A minibinder against an EthD domain-containing protein

The binder covers a mixed surface on an EthD domain-containing protein from leotiomyceta. Helices and a neighbouring strand present a hydrophobic patch, bordered by charged and polar residues that continue into a loop. All structures and binding effects described here are computed rather than measured.

The target sequence is: MPSYVTVVYPQGAKFNKDYYKSTHMPLVEAKWKQYGLKSWKVLYLPDDAPYTVEAILEFDNIGEFQTAASSPEAKEVLGDIENFSDKQPVIIAGDVAYSG

The starting design, a helical minibinder of 81 residues, is: MSFEELLREAKRYLRQVRREARRGSPDALSYFRIFENFLRRIWEQGGANNPEYLELFIIQIPLRPRFLRQIAEEERRRRNQ

Folding the sequences together gives this model.
């Protein structure tokens, strides 16, 4: 069963979308593919939503994400956030309980 | 609050979160929200690349799902009694 990691950035953040697309997400893929990152997608959310940008990352299972998050590479991935967002993201993760 | 005080308080509240979680107490979620607020404040004071902050930020990611599941189970048991 796959697991999904949701990363959301608060509405109102000064968010550099070009950097996120061209630099950050490729960095995430390059560093975390070895830990089972299968795919990702990014959503630009409406102006009236509580968050402005959402990333959805797919892992084979929650243990692979936990390994990725505890890896030496995690500090590099997370430390890059200040280069495109002036606000801290919220990161939540879970196993798929069911799907349609 | 100074940067160093924010780090100390974040670590203090993380210990409280862990203690209450071992007891199965709903207070764990309350302390977790306080802990999260200290992490945000550290980030706002320029701590986004601080090694101690990054360790704390990484630790909090798996904790949130555990607490929400635990509290939902308690509420379900309460309703079924």
């Amino acid at each position: 069963m796959p697991s999904y990691v949701t990363v959301v950035y608060p509405q109102g953040a000064k968010f550099n979308k070009d950097y996120y697309k061209s630099t950050h997400m490729p960095l995430v893929e390059a560093k975390w593919k070895q830990y089972g990152l299968k795919s990702w997608k990014v959503l630009y959310l409406p102006d009236d939503a509580p968050y402005t940008v959402e990333a959805i990352l797919e892992f084979d299972n929650i243990g692979e994400f936990q390994t990725a998050a505890s890896s030496p590479e995690a500090k590099e991935v997370l430390g890059d956030i200040e280069n495109f967002s002036d606000k801290q993201p919220v990161i939540i993760a879970g196993d798929v309980a069911y799907s349609g | 609050m100074s940067f160093e005080e924010l780090l100390r308080e974040a670590k203090r509240y993380l210990r409280q979160v862990r203690r209450e979680a071992r007891r199965g107490s709903p207070d764990a979620l309350s302390y977790f929200r306080i802990f999260e607020n200290f992490l945000r404040r550290i980030w706002e004071q320029g701590g986004a690349n601080n090694p101690e902050y990054l360790e704390l930020f990484i630790i909090q990611i798996p904790l949130r799902p555990r607490f929400l599941r635990q509290i939902a189970e308690e509420e379900r048991r309460r309703r079924n009694q």

The binder's third helix lays L54, F57, I58 and I61 across the patch formed by target F65, L78 and I91. W43, on the second helix, meets the target's loop, while the binder's own connecting loop passes target E82. Residues belong to the binder unless marked as the target's. Each trial is compared with the working design, the best so far.

The first trial is L39I+L54Q+I61M. L39 grazes target Q88, L54 rests on target K75 and L78, and I61 on target F65 and I91. Under these changes, predicted binding is worse. I39 and M61 keep their partners, but Q54 loses target L78 and E55 stops packing against target K75. Lost hydrophobic contact may contribute, though no change is tested alone.

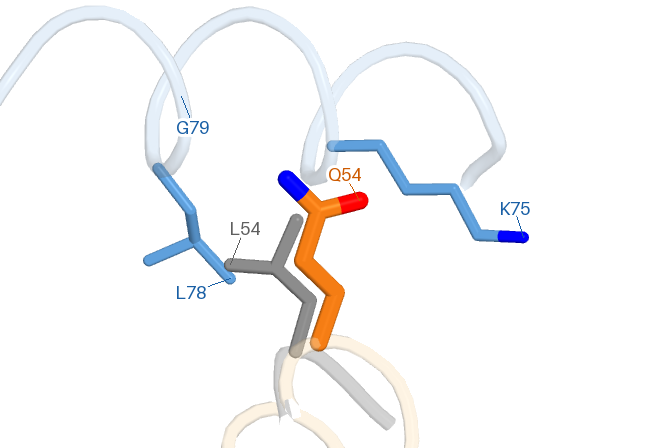
L54Q is shown with the old side chain in gray, the new in orange, and target K75, L78 and G79 in blue. Only one of the repeated predictions is pictured each time, with dashes for its possible hydrogen bonds; the description keeps to bonds found in a majority of the models.

I61E replaces the isoleucine lying against target F65 and I91. If it were made, binding would probably be compromised. The glutamate retains only target I91, suggesting that a charge suits this nonpolar patch poorly.

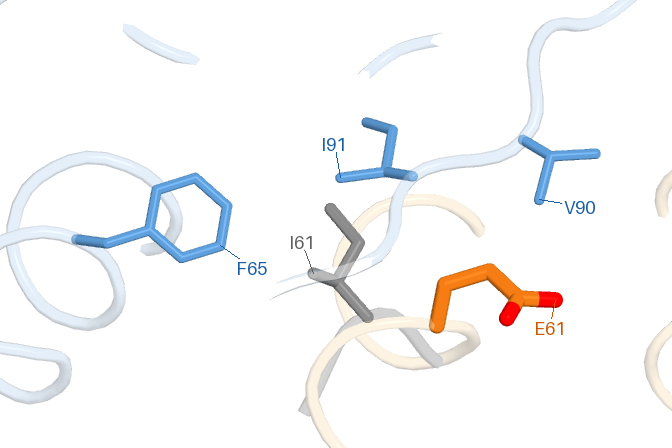
I61E is shown with target F65, V90 and I91.

In W43F+G47H+N49K, the tryptophan covers target I81, E82 and D86 through Q88, G47 has no steady partner, and N49 hydrogen-bonds to target E82 and the target G79 backbone. In this variant, the modelled interaction is strengthened, and it becomes the working design. F43 adds target S85, and H47 brushes target E82. K49 keeps the backbone bond, forms a salt bridge with target E82 and hydrogen-bonds to target N83. A better-fitting ring and a complementary charge may both help.

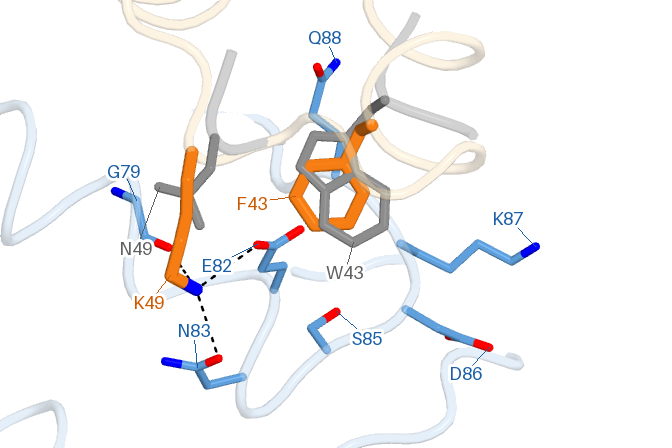
W43F+N49K is shown with target G79, E82, N83 and S85 through Q88.

E44S removes a second-helix glutamate that pairs with target K87. Under E44S, predicted binding is about the same, and E44 stays. Serine finds no lasting contact, so the salt bridge seems to contribute little, as is common where water competes for charges.

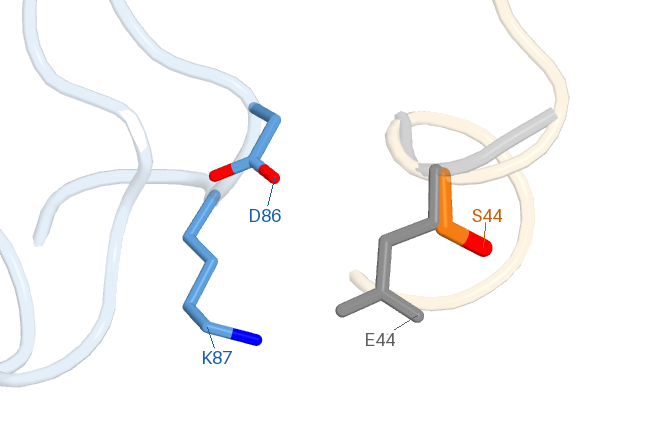
E44S is shown with target D86 and K87.

F43Y+L54A+F57V alters the ring against the target's loop and two residues covering target L78. If these changes were made, binding would probably be severely compromised. The binder has no reliable placement, so the cause is uncertain, but shrinking two hydrophobic side chains could leave the patch poorly covered.

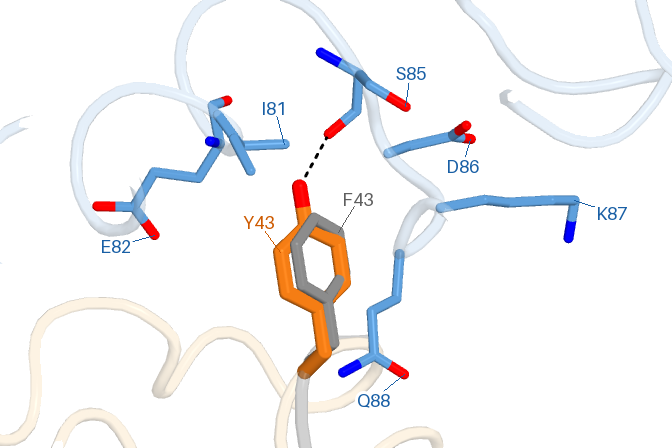
F43Y is shown with target I81, E82 and S85 through Q88.

A48N changes a loop alanine that touches target E82 and hydrogen-bonds to it through the backbone. In the A48N variant, the computed interaction is greatly weakened. N48 still touches but loses the bond, F43 loses target E82 and S85, and K49 loses its bond to target G79. The larger side chain appears to unseat its neighbours.

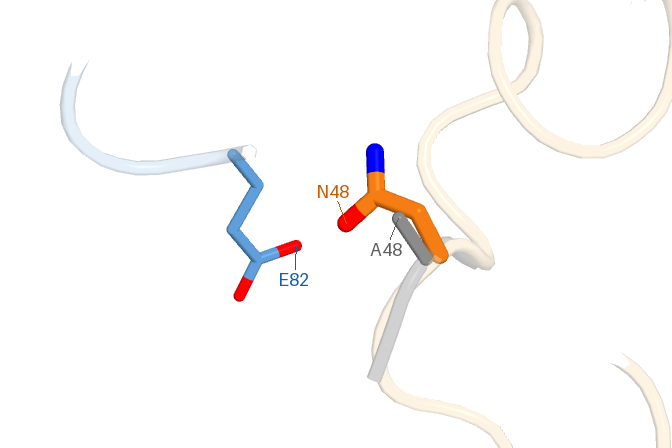
A48N is shown with target E82.

K49F replaces the lysine that engages target G79, E82 and N83. Under K49F, predicted binding is far worse. No dependable complex emerges, plausibly because a phenyl ring supplies neither the charge nor the hydrogen bonds these polar partners accept.

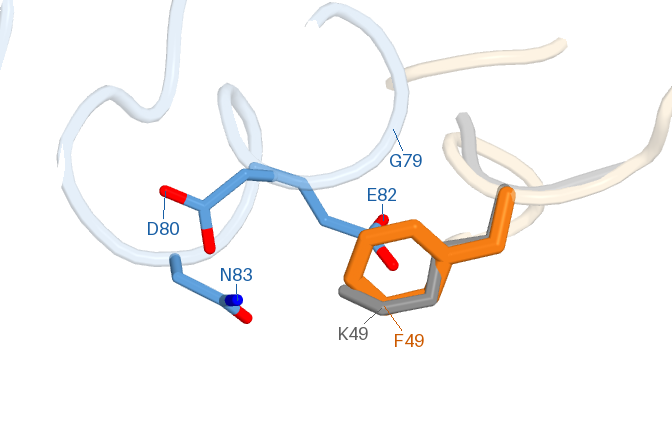
K49F is overlaid on the earlier design's pose beside target G79, D80, E82 and N83.

E55D+F57L+P62L lies along the third helix. E55 now only skims target K75, F57 contacts target L78, Q88, P89 and I91, and P62 has no regular partner. If these changes were made, binding would probably be improved, and all three enter the working design. D55 forms a salt bridge with target K75, L57 keeps only target L78, and L62 reaches target Q66. Nearby, Q60 hydrogen-bonds to target Q88 and I61 gains target L78, while I58 loses target A69. Removing a proline may let the helix settle better, but the contributions cannot be separated.

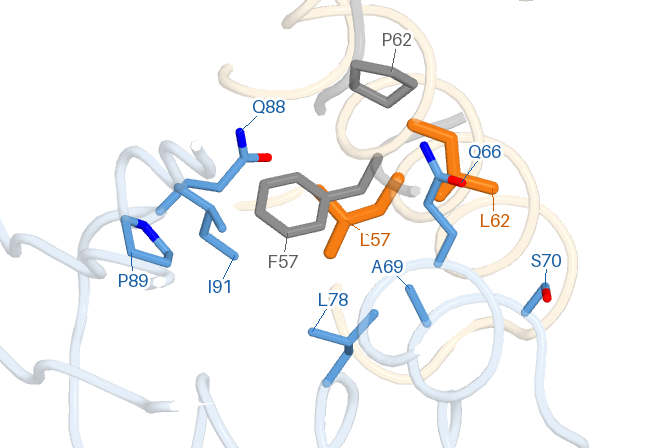
F57L+P62L is shown with target Q66, A69, L78, Q88 and I91.

L54A+D55E+I61H changes two residues on target L78 and the aspartate paired with target K75. In this variant, the predicted interaction is much weaker. Its geometry is unresolved, though a smaller residue at 54 and a more polar one at 61 could both erode hydrophobic packing.

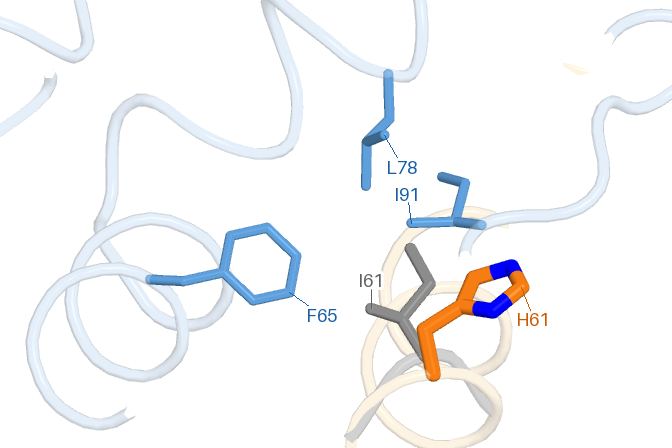
I61H is overlaid on the earlier pose beside target F65, L78 and I91.

A48G trims the alanine, which in the working design touches target E82 without the earlier hydrogen bond. Under A48G, predicted binding is better, and the change is carried forward. The glycine backbone bonds to target E82. Together with A48N, this suggests that the loop benefits from a close approach with minimal bulk.

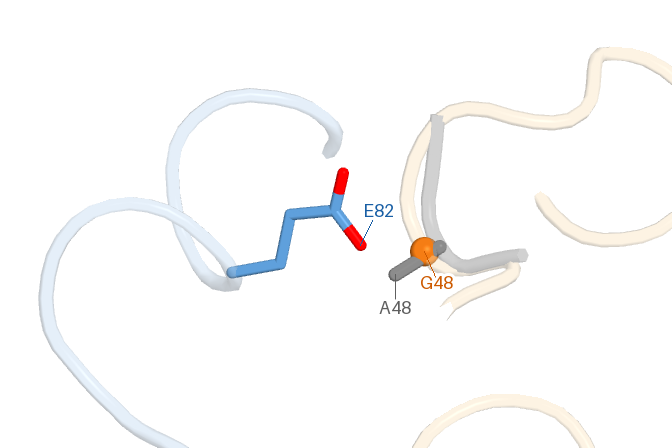
A48G is shown with target E82.

G48E+K49N+Y53S replaces both loop residues bonded to target E82 and a tyrosine hydrogen-bonded to target Q88. If these changes were made, binding would probably suffer greatly. The binder finds no convincing position. A likely contributor is placing an acid beside target E82 while removing the positive charge.

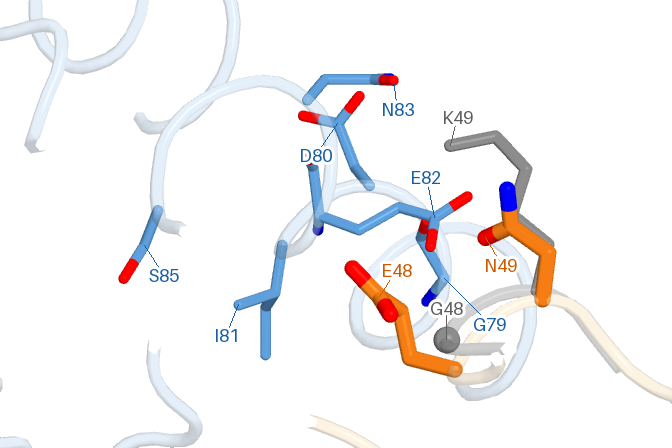
G48E+K49N is overlaid on the earlier pose beside target G79 through N83 and S85.

In S30E+L39Q+P65I, S30 has no steady contact, L39 grazes target Q88, and P65 grazes target A93. The variant's modelled interaction is roughly preserved, and the working design stands. E30 stays unengaged, Q39 hydrogen-bonds to target Q88, and I65 meets target I62, F65, Q66 and A93. The salt bridges of E44 and K49 disappear, perhaps offsetting these gains.

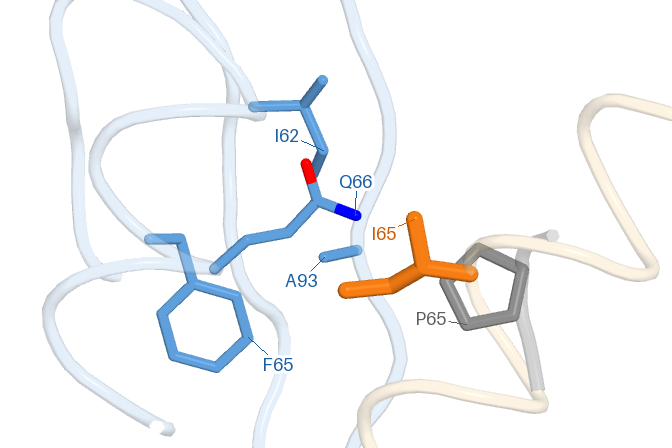
P65I is shown with target I62, F65, Q66 and A93.

N37S+L39Q+P65I combines the same changes near target Q88 and A93 with one at N37, which lacks a partner. Under this set, predicted binding is essentially unaffected, and nothing is kept. I65 packs as before, Q39 only brushes target Q88, and R69 pairs with target D95, while K49 stops packing on target G79. The contacts do not explain the absence of a gain.

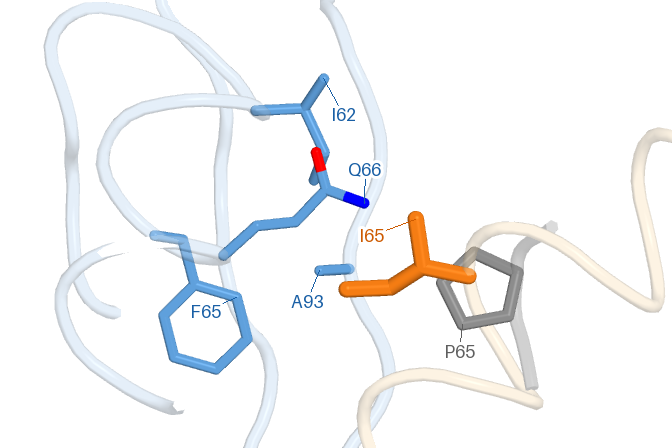
P65I is shown in this variant with target I62, F65, Q66 and A93.

S25N+P51E+R69Q changes a third-helix proline that skims target K75 and two residues without steady contacts. If these changes were made, binding would probably be almost untouched, so they are left out. E51 forms a salt bridge with target K75, perhaps redundant because D55 already pairs with that lysine.

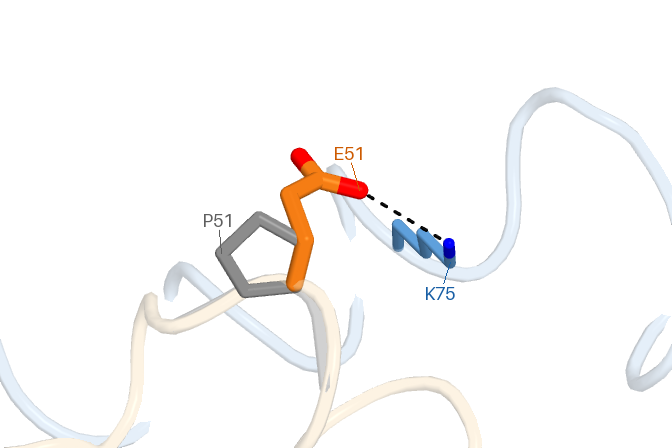
P51E is shown with target K75.

In L29V+L39Q+L68A, only L39 starts with even a light contact, to target Q88. The computed interaction is about preserved, leaving the working design in place. Q39 hydrogen-bonds to target Q88, but E44 loses its salt bridge and K49 its packing on target G79, possibly an even trade.

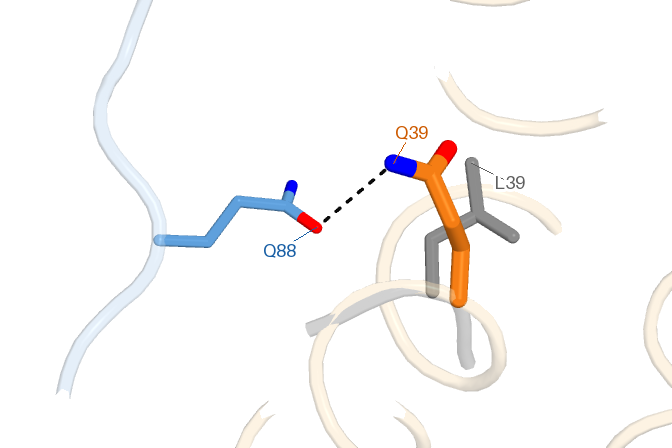
L39Q is shown with target Q88.

F43L+H47F+L54I replaces the ring on the target's loop, the histidine brushing target E82, and the leucine on target K75, L78 and G79. Under these changes, predicted binding is far worse. No trustworthy arrangement results. Since all the replacements are hydrophobic, shape probably matters as well as polarity.

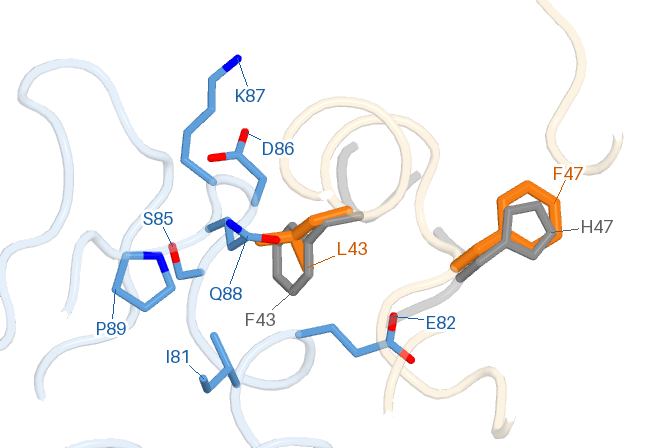
F43L+H47F is overlaid on the earlier pose beside target I81, E82 and S85 through P89.

In F3L+L57R+P65I, first-helix F3 has no steady contact, L57 rests on target L78, and P65 grazes target A93. If these changes were made, binding would probably be badly compromised. New contacts cannot be assigned. P65I is tolerated in other combinations, so a charge on the hydrophobic patch at 57 is the leading suspect.

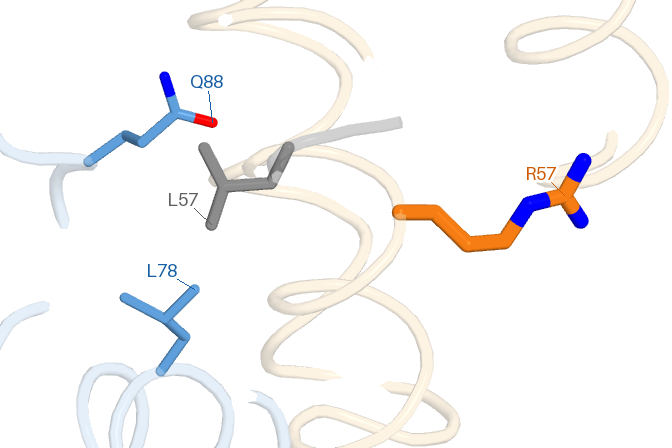
L57R is overlaid on the earlier pose beside target L78 and Q88.

F43R+L54F+L62Q alters residues lying against the target's loop, target L78 and target Q66, respectively. In this variant, the predicted interaction is greatly weakened. The binder's position is uncertain, and losing the ring at 43, crowding at 54 or polarity at 62 could each contribute.

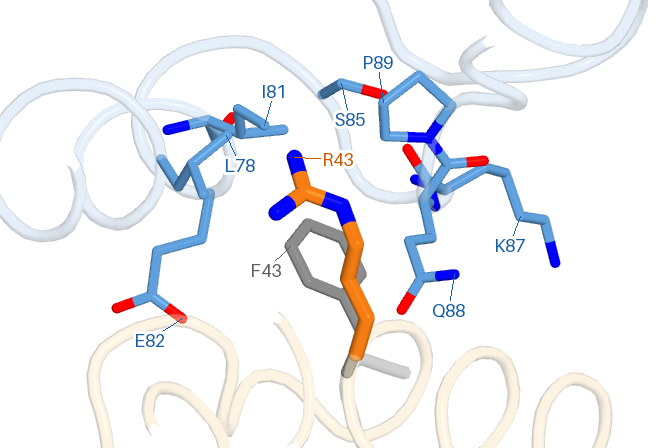
F43R is overlaid on the earlier pose beside target I81, E82, S85, K87 and Q88.

E44A+G48S+K49R changes the partner of target K87 and both loop residues bonded to target E82. Under these changes, predicted binding is worse. A44 loses its contact, while S48 hydrogen-bonds to target E82. R49 keeps the salt bridge but lacks the hydrogen bonds to target G79 and N83, so charge alone may not replace lysine's fit. Added bulk at 48 could also count.

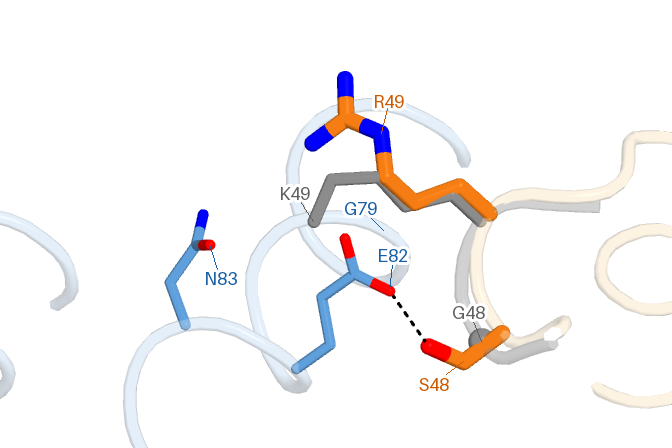
G48S+K49R is shown with target G79, E82 and N83.

The best design carries W43F+G47H+A48G+N49K+E55D+F57L+P62L. It is predicted to bind far better than the start, with a confidently modelled interface.

Its sequence is: MSFEELLREAKRYLRQVRREARRGSPDALSYFRIFENFLRRIFEQGHGKNPEYLDLLIIQILLRPRFLRQIAEEERRRRNQ

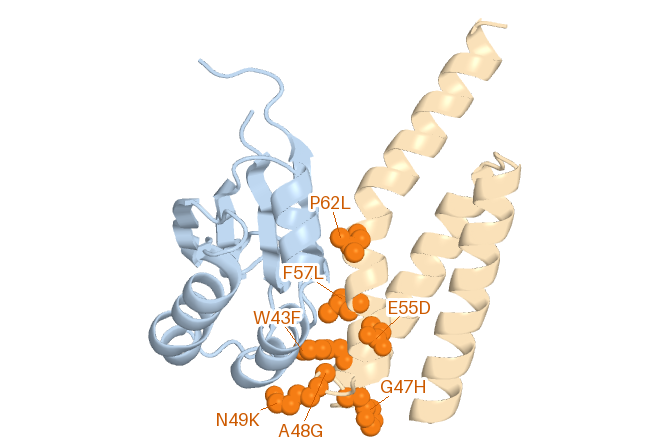
The final complex shows the target in pale blue and the binder in pale orange, with side chains that differ from the start as orange spheres.

The predictions favor a binder that combines hydrophobic packing with a closely fitted polar loop. Aliphatic L54, L57, I58 and I61 gather around target L78, with I61 also covering target F65 and I91 and L62 reaching target Q66. Phenylalanine at 43 lies along the target's loop. Glycine at 48 offers its backbone to target E82, and lysine at 49 links target G79, E82 and N83. At the rim, Y53 hydrogen-bonds to target Q88 and D55 pairs with target K75.

Single changes argue against asparagine's bulk at 48, an aromatic ring at 49 and an acid at 61. Combined changes argue, less firmly, against replacing F43 or L54 or placing a charge at 57. The salt bridge at 44 and extra contacts at 39, 51 and 65 bring little predicted benefit.